Scientist: The target is a PRC-barrel domain-containing protein from Bacillota.

Target sequence: MSMRFTQLQCKEVICVSDGRRLGFVTDVQVEIPSGNVCAIVVPCPARFPGGFGRRDDFIIPWNCIKRIGPDIVLVEAKPDDCRVPRGKPGLPR

Starting nanobody, numbered sequentially along the chain: EVQLVESGGGLVQPGGSLRLSCAASGRTSSTYMLGWFRQAPGKGRELVASIYIKSNTIYYPDSVEGRFTISRDNAKRMVYLQMNSLRAEDTAVYYCAAFVDLPGGREKRYWGQGTQVTVSS

Predicted starting complex, target first:
């Protein structure tokens, strides 16, 4: 069974251990050359008004996903360990 | 405001079963998650079961999967935790939780007072 990426984008990512809401999926990482989806990408909010400071994404490995429901994606991860600087122009989108 | 009252805790033998109940009252219409957490002495509070309300998605951590079952009765505003095959490491205070959306994208987490579950041989 497959899912279109736009369906995944409608889902909110929640950390199962503490119920922390991480935000919505905006992108995926695809492993090259296999084409396998290896992570989901969830933007972190800017730390300061006006966008000053580093902007980060949560890059959550696919194997941390415990459940994909109709409205949510449940992940088991330490969100701060998944935080990376948002790169230009990010591979696959 | 949401108010949560747990019941059903007690002393039980290893391998035994226990059913916890949680009565919810107050403004529950914006609740997005109902669940059970536990806290053993000297440890942090950890999730044991959750229901995400919109789609009724249920989650259990590996430590209790296959042994614990969360359920709810919406008409009675009750949440239940059936605990089977209990082990000494399940000894903890068990808390009912409701996580609620508030205006402006804020959230509030409500907890009951807790009920003690003790599993001893």

Colleague: Every structure and binding outcome here is a computed prediction, not a measurement.

Scientist: Would Y52N be a step backward for this binder?

Colleague: Yes, predicted binding worsens sharply. In CDR2, the binder's Y52 rests against the target's I14, I72 and L74, a hydrophobic patch on its strands. With asparagine there is no reliable binding pose, probably because a small polar side chain cannot cover that patch as the ring does. The starting design remains the parent.

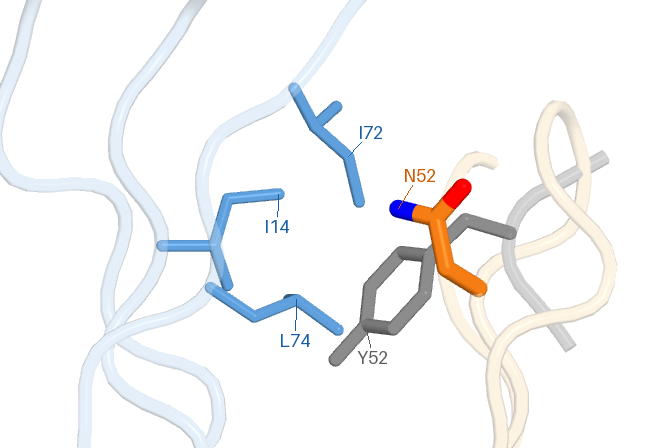
Y52N beside target I14, I72 and L74, with the old side chain gray, the new one orange and target residues blue. Throughout, dashed lines are the polar contacts of just the one model drawn; the discussion ignores those that don't recur across predictions.

Scientist: Weaker or stronger: the binder with S55R+Y59E?

Colleague: Much weaker, by prediction. In the parent's CDR2, S55 touches target P70 and hydrogen-bonds to D71, while Y59 lies against target V16, K66 and L74. The variant cannot be placed with confidence. Arginine may crowd the serine's site, or glutamate may suit the largely nonpolar contacts poorly.

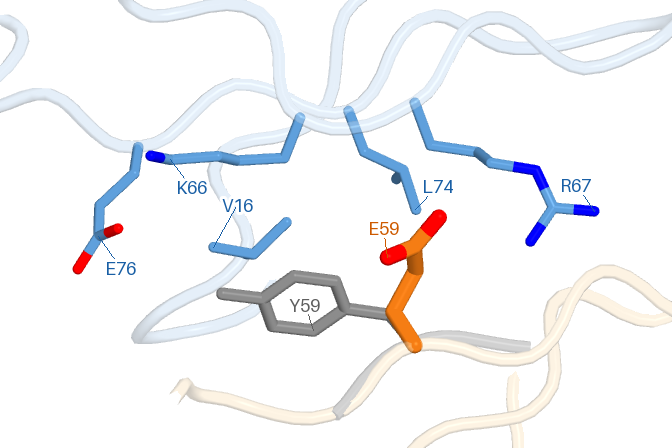
Y59E overlaid on the parent's pose, near target V16, K66, R67 and L74.

Scientist: Does Y32E+T57N weaken or strengthen binding to the target?

Colleague: It greatly weakens predicted binding. The parent's Y32, in CDR1, leans on target R21, and its T57, in CDR2, meets target R67 and I72. Glutamate could in principle pair with that arginine, but no convincing complex emerges. Lost packing at either site could be responsible.

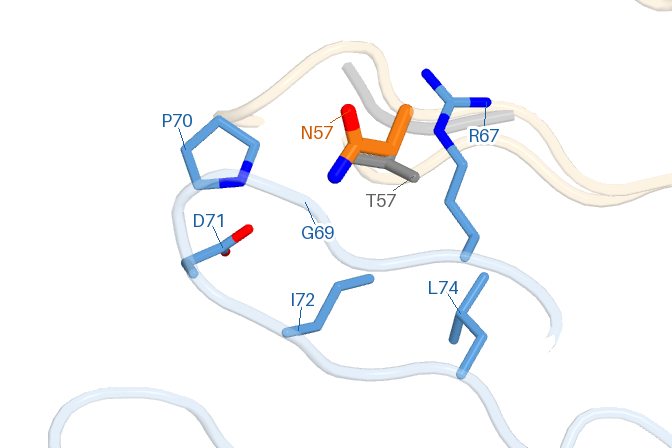
T57N overlaid on the parent's pose, near target R67, P70, D71 and I72.

Scientist: Does Y32T+I58V tend to improve or spoil binding?

Colleague: It is predicted to spoil it badly. The binder's I58, in CDR2, hydrogen-bonds to target R67 through its backbone, which valine could also do. That casts suspicion on losing the Y32 ring against target R21, though with paired mutations and no dependable pose, this is only an inference.

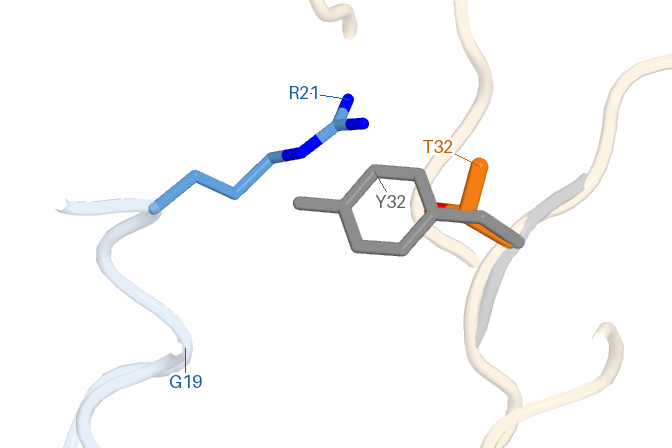
Y32T overlaid on the parent's pose, beside target G19 and R21.

Scientist: What is the impact of Y52I+Y59N on binding strength?

Colleague: Predicted strength falls steeply. The two binder tyrosines cover adjoining parts of the target's strands, both touching L74, and without them the pose is uncertain. Isoleucine keeps position 52 hydrophobic, but that appears insufficient, at least with asparagine at 59.

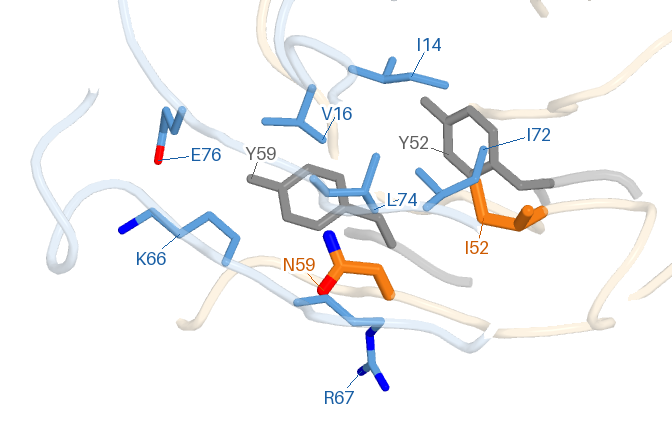
Y52I+Y59N among target I14, V16, K66, I72 and L74.

Scientist: How would you classify F99R+D101Y for affinity: enhancing, neutral or detrimental?

Colleague: Enhancing, in the model, so this becomes the parent. In CDR3, F99 only grazes target D18 and G19, whereas R99 hydrogen-bonds to the backbone of both and rests on G19. Y101 trades the aspartate's salt bridge with target R21 for packing. Elsewhere, binder Y32 gains a hydrogen bond to the target's G19 backbone, and binder R109 loses its bond to the D18 backbone. Arginine's reach and hydrogen-bond donors plausibly suit this target loop, but the gain belongs to the pair.

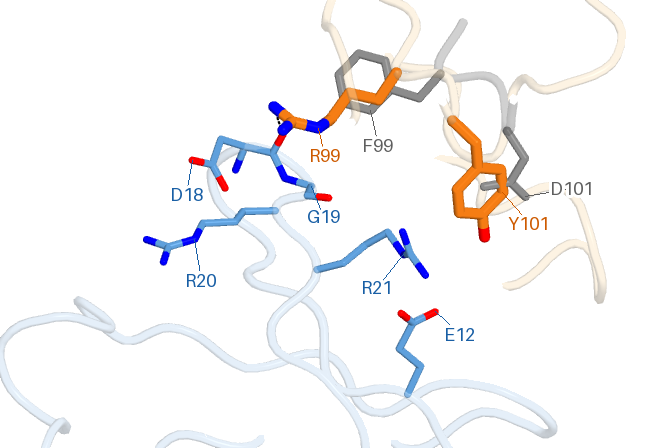
F99R+D101Y beside target D18, G19, R20 and R21.

Scientist: Would Y52N+T57N be a step backward from this new parent?

Colleague: Yes, modelled binding is far worse. The parent's Y52 covers target I14, I72 and L74, and its T57 also touches I72. The variant adopts a different pose, in which neither asparagine keeps a steady contact with the target. That suggests this nonpolar packing helps set the nanobody's orientation.

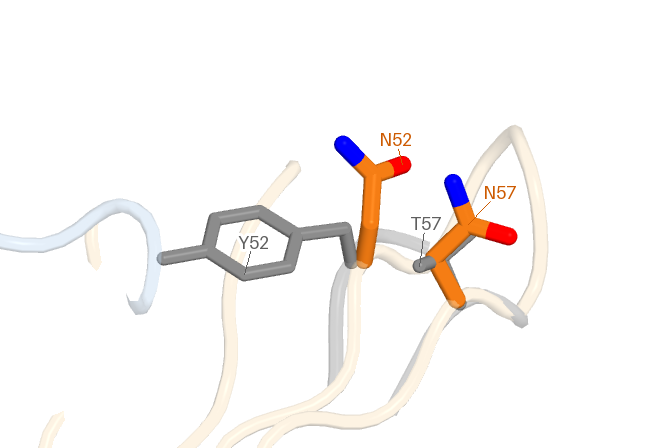
Y52N+T57N with the parent overlaid on the new pose and no target residue near enough to draw.

Scientist: Weaker or stronger with I58Y?

Colleague: Weaker, according to the prediction. Binder position 58 keeps its backbone hydrogen bond to target R67 with either side chain, so the contacts do not explain the decline. Isoleucine stays.

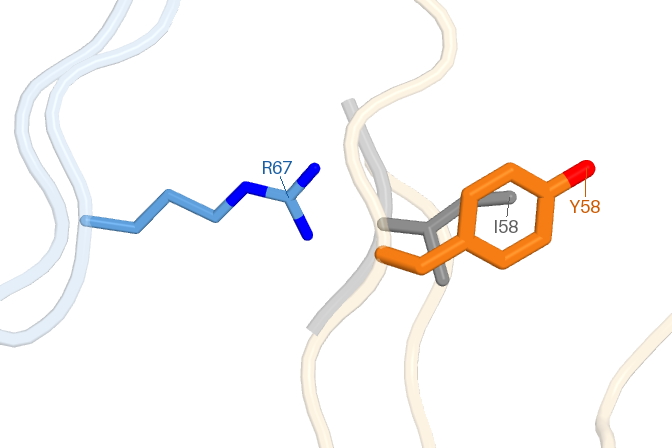
I58Y next to target R67.

Scientist: Does S55G weaken or strengthen binding?

Colleague: It weakens predicted binding severely, leaving no trustworthy pose. The binder's serine fits against target P70 and hydrogen-bonds to D71. Glycine removes the side chain and makes the backbone more flexible, and either change could unsettle CDR2 against this target loop.

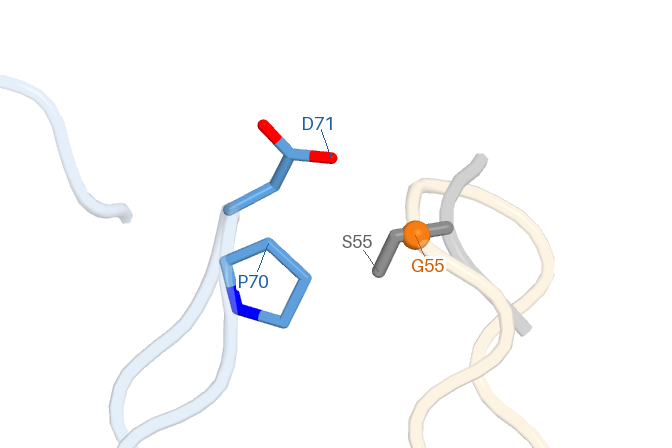
S55G beside target P70 and D71.

Scientist: Is Y59L+R109Y likely to improve or spoil binding?

Colleague: It is expected to spoil it by a wide margin. The parent's Y59 spans target V16, K66 and L74, while its R109, in CDR3, now only brushes target D18. Leucine may be too short to replace the ring, or the new tyrosine may fit poorly. The variant's placement is too uncertain to tell.

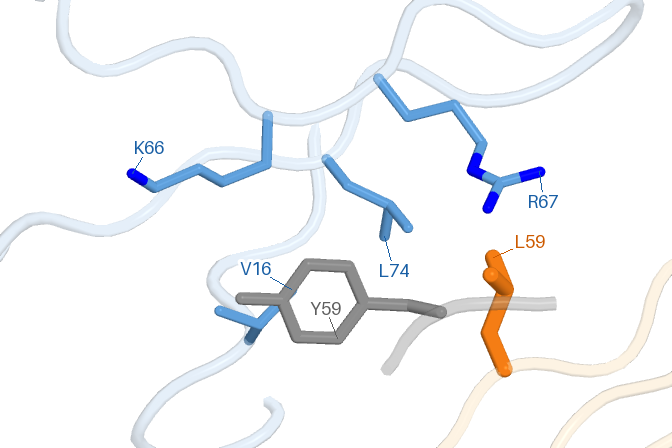
Y59L near target V16, K66, R67 and L74.

Scientist: What does Y101D+E107M do to binding strength?

Colleague: Predicted strength is about the same, so the parent is kept. In CDR3, D101 restores the salt bridge with target R21, and M107 lies against R21, where E107 only skims R20 and R21. Binder R109 also regains its hydrogen bond to the target's D18 backbone. The target's R21 seems to accept several kinds of partner, although opposing effects might be cancelling.

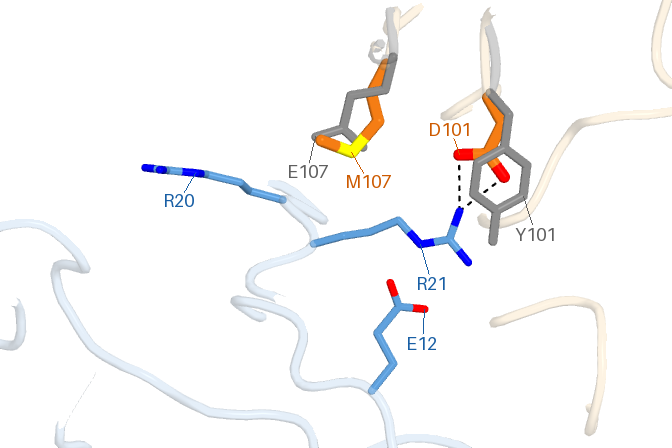
Y101D+E107M around target E12, R20 and R21.

Scientist: Is R109M enhancing, neutral or detrimental?

Colleague: Enhancing for computed affinity, and it is carried forward. The binder's arginine hardly meets target D18, whereas methionine packs against it. An opposite charge nearby apparently offers little without a steady salt bridge, and a flexible, uncharged side chain may settle more readily on this loop.

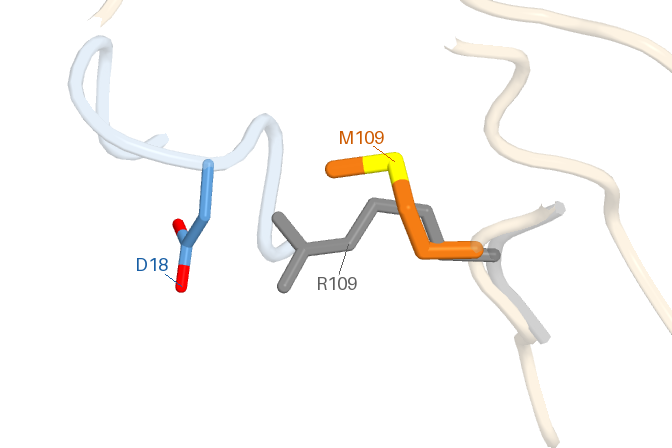
R109M next to target D18.

Scientist: Would Y32H+M109K set the binder back?

Colleague: Yes, predicted binding worsens greatly. The parent's Y32 hydrogen-bonds to the target's G19 backbone and leans on R21, and its M109 rests on target D18. No clear pose survives. Histidine may not reach as far as tyrosine's hydroxyl, and lysine puts a positive charge back where methionine is preferred to arginine.

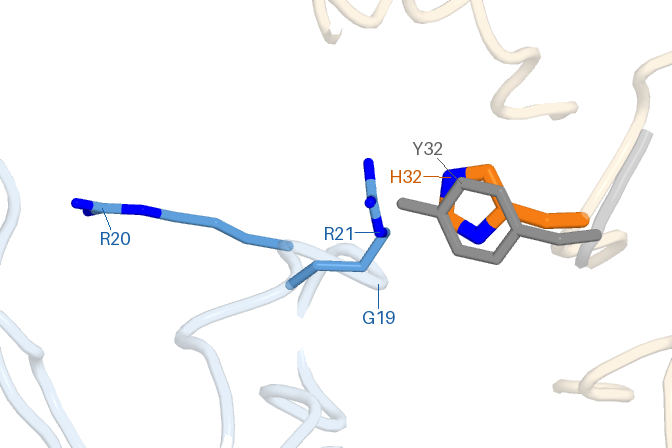
Y32H beside target G19, R20 and R21.

Scientist: Weaker or stronger: the binder with R99D+E107M?

Colleague: Far weaker in the prediction, with no settled pose. In this parent, R99 hydrogen-bonds to the target's D18 backbone and contacts G19 and R20, while E107 lies along target R21 and bonds to its backbone. Aspartate at 99 lacks arginine's donors and brings negative charge near target D18. It is the likelier culprit, since E107M is tolerated alongside Y101D, albeit in an earlier parent.

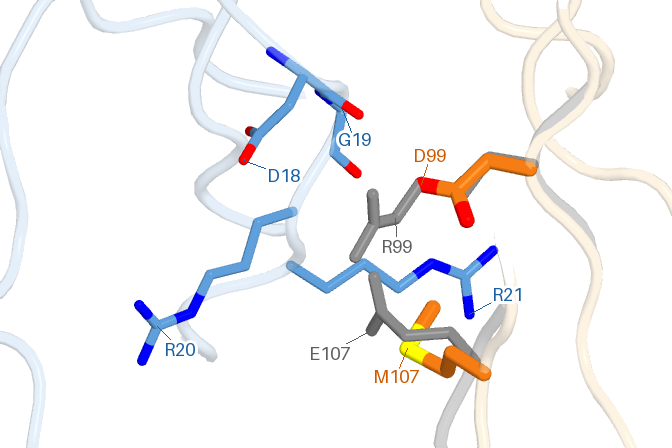
R99D+E107M overlaid on the parent's pose, along target D18, G19, R20 and R21.

Scientist: Does Y52T+T57L weaken or strengthen binding?

Colleague: It weakens modelled binding drastically. The parent's Y52 reaches target G19 as well as I14, I72 and L74, with binder T57 sharing I72. The variant has no reliable placement. Threonine probably covers too little of that surface, and leucine at 57 brings no rescue.

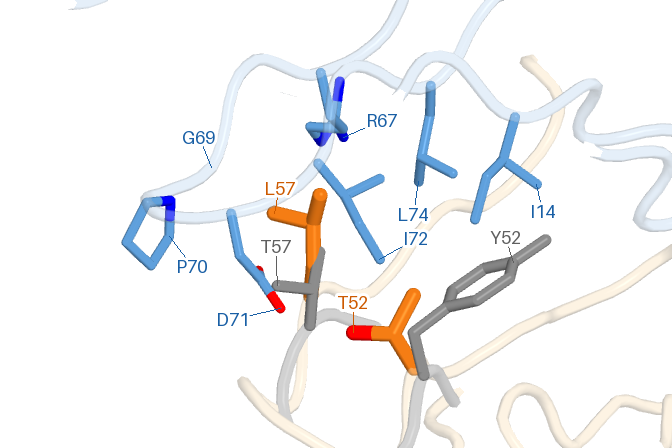
Y52T+T57L among target I14, R67, I72 and L74.

Scientist: Would Y59E+Y101D tend to improve or spoil binding?

Colleague: It spoils predicted binding heavily, and the pose becomes doubtful. The binder loses one ring from target V16, K66 and L74, and another from target R21. Aspartate at 101 forms a salt bridge in other designs here, so the charged replacement for Y59 looks more suspect.

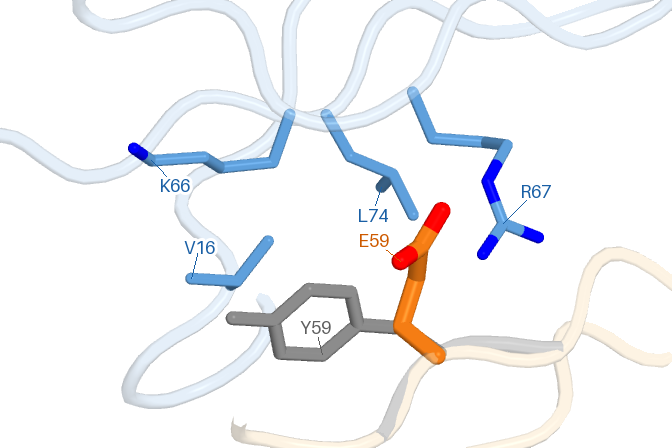
Y59E overlaid on the parent's pose, beside target V16, K66, R67 and L74.

Scientist: How does Y52P+S55Y affect binding strength?

Colleague: Computed strength drops a long way, with no credible complex. Proline removes the binder's ring from the hydrophobic patch and may distort CDR2. Tyrosine at 55 may be too bulky for the spot beside target P70 and D71. Either could be enough.

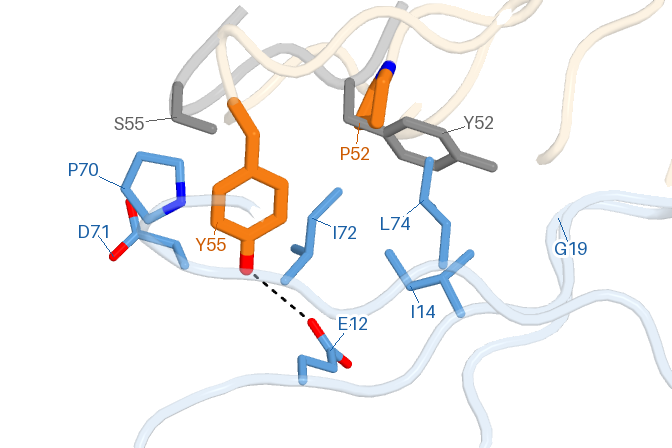
Y52P+S55Y near target I14, P70, D71, I72 and L74.

Scientist: Enhancing, neutral or detrimental: Y32P+R99L?

Colleague: Strongly detrimental to predicted affinity. The parent's Y32 and R99 hydrogen-bond to the target backbone at G19 and D18, respectively. Neither new side chain can donate a hydrogen bond, so a lost hold on that loop could explain why no dependable pose appears.

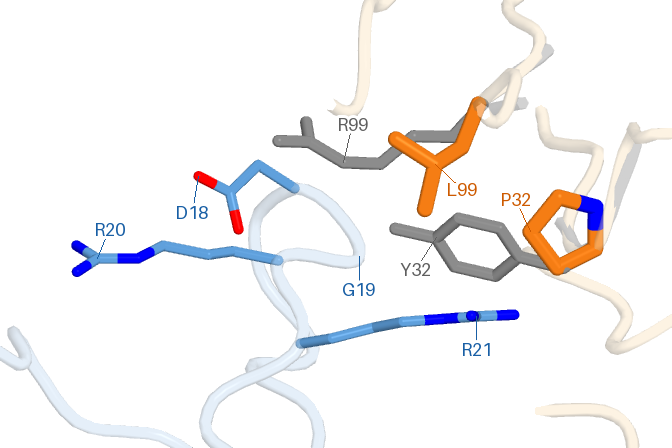
Y32P+R99L overlaid on the parent's pose, along target D18, G19, R20 and R21.

Scientist: Would T57V+Y101S be a step backward?

Colleague: No, a predicted step forward, and both mutations are kept. Binder V57 contacts target R67 and I72, where the parent's threonine meets only I72. S101 replaces ring packing on target R21 with a hydrogen bond, and binder Y32 gains packing against target G19. Valine keeps threonine's branched shape while swapping its hydroxyl for a methyl, which may suit the nonpolar surface, but neither mutation is tested alone.

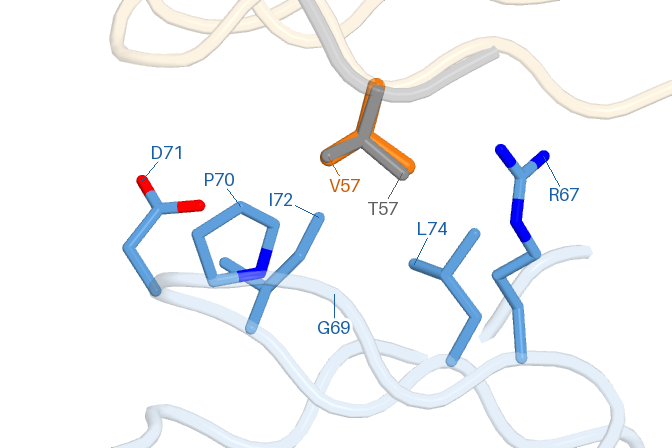
T57V near target R67, P70, D71 and I72.

Scientist: Which design is best overall?

Colleague: The one carrying T57V+F99R+D101S+R109M. It is predicted to bind far better than the starting design, with a confidently modelled interface.

Final sequence: EVQLVESGGGLVQPGGSLRLSCAASGRTSSTYMLGWFRQAPGKGRELVASIYIKSNVIYYPDSVEGRFTISRDNAKRMVYLQMNSLRAEDTAVYYCAARVSLPGGREKMYWGQGTQVTVSS

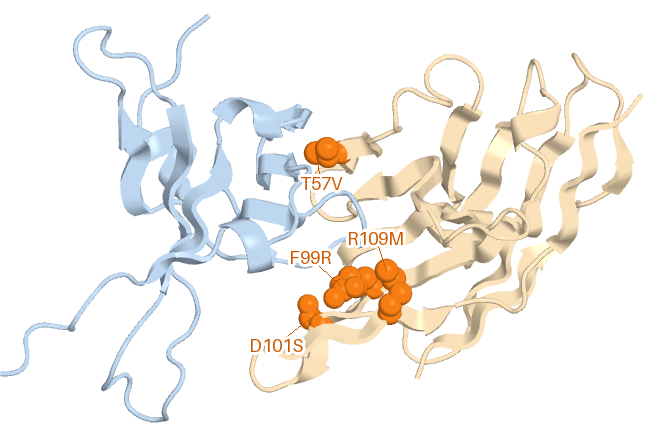
The whole final complex, with the target pale blue, the binder pale orange and side chains that differ from the start as orange spheres.

Scientist: What does this target want from a binder?

Colleague: The predictions favor aromatic and nonpolar cover from CDR2 over the target's strands: Y52 on target I14, I72 and L74, Y59 on target V16, K66 and L74, and a compact valine at 57 against target R67 and I72. Beside them, a small hydrogen-bonding serine at 55 suits target D71. Single mutations support Y52 and S55, while the case for Y59 and V57 rests on pairs.

Along the target loop from D18 to R21, they favor hydrogen bonds to the backbone, supplied by binder Y32, R99 and E107, with methionine at 109 against target D18. Binder position 101 seems more permissive, since aspartate, tyrosine and serine each engage target R21 in their own way.

They argue against shrinking the binder's Y52, or putting glycine at 55 or tyrosine at 58. With less certainty, because those mutations come in pairs, they also disfavor replacing Y32 or Y59, bulky residues at 55, asparagine at 57, and aspartate or leucine at 99.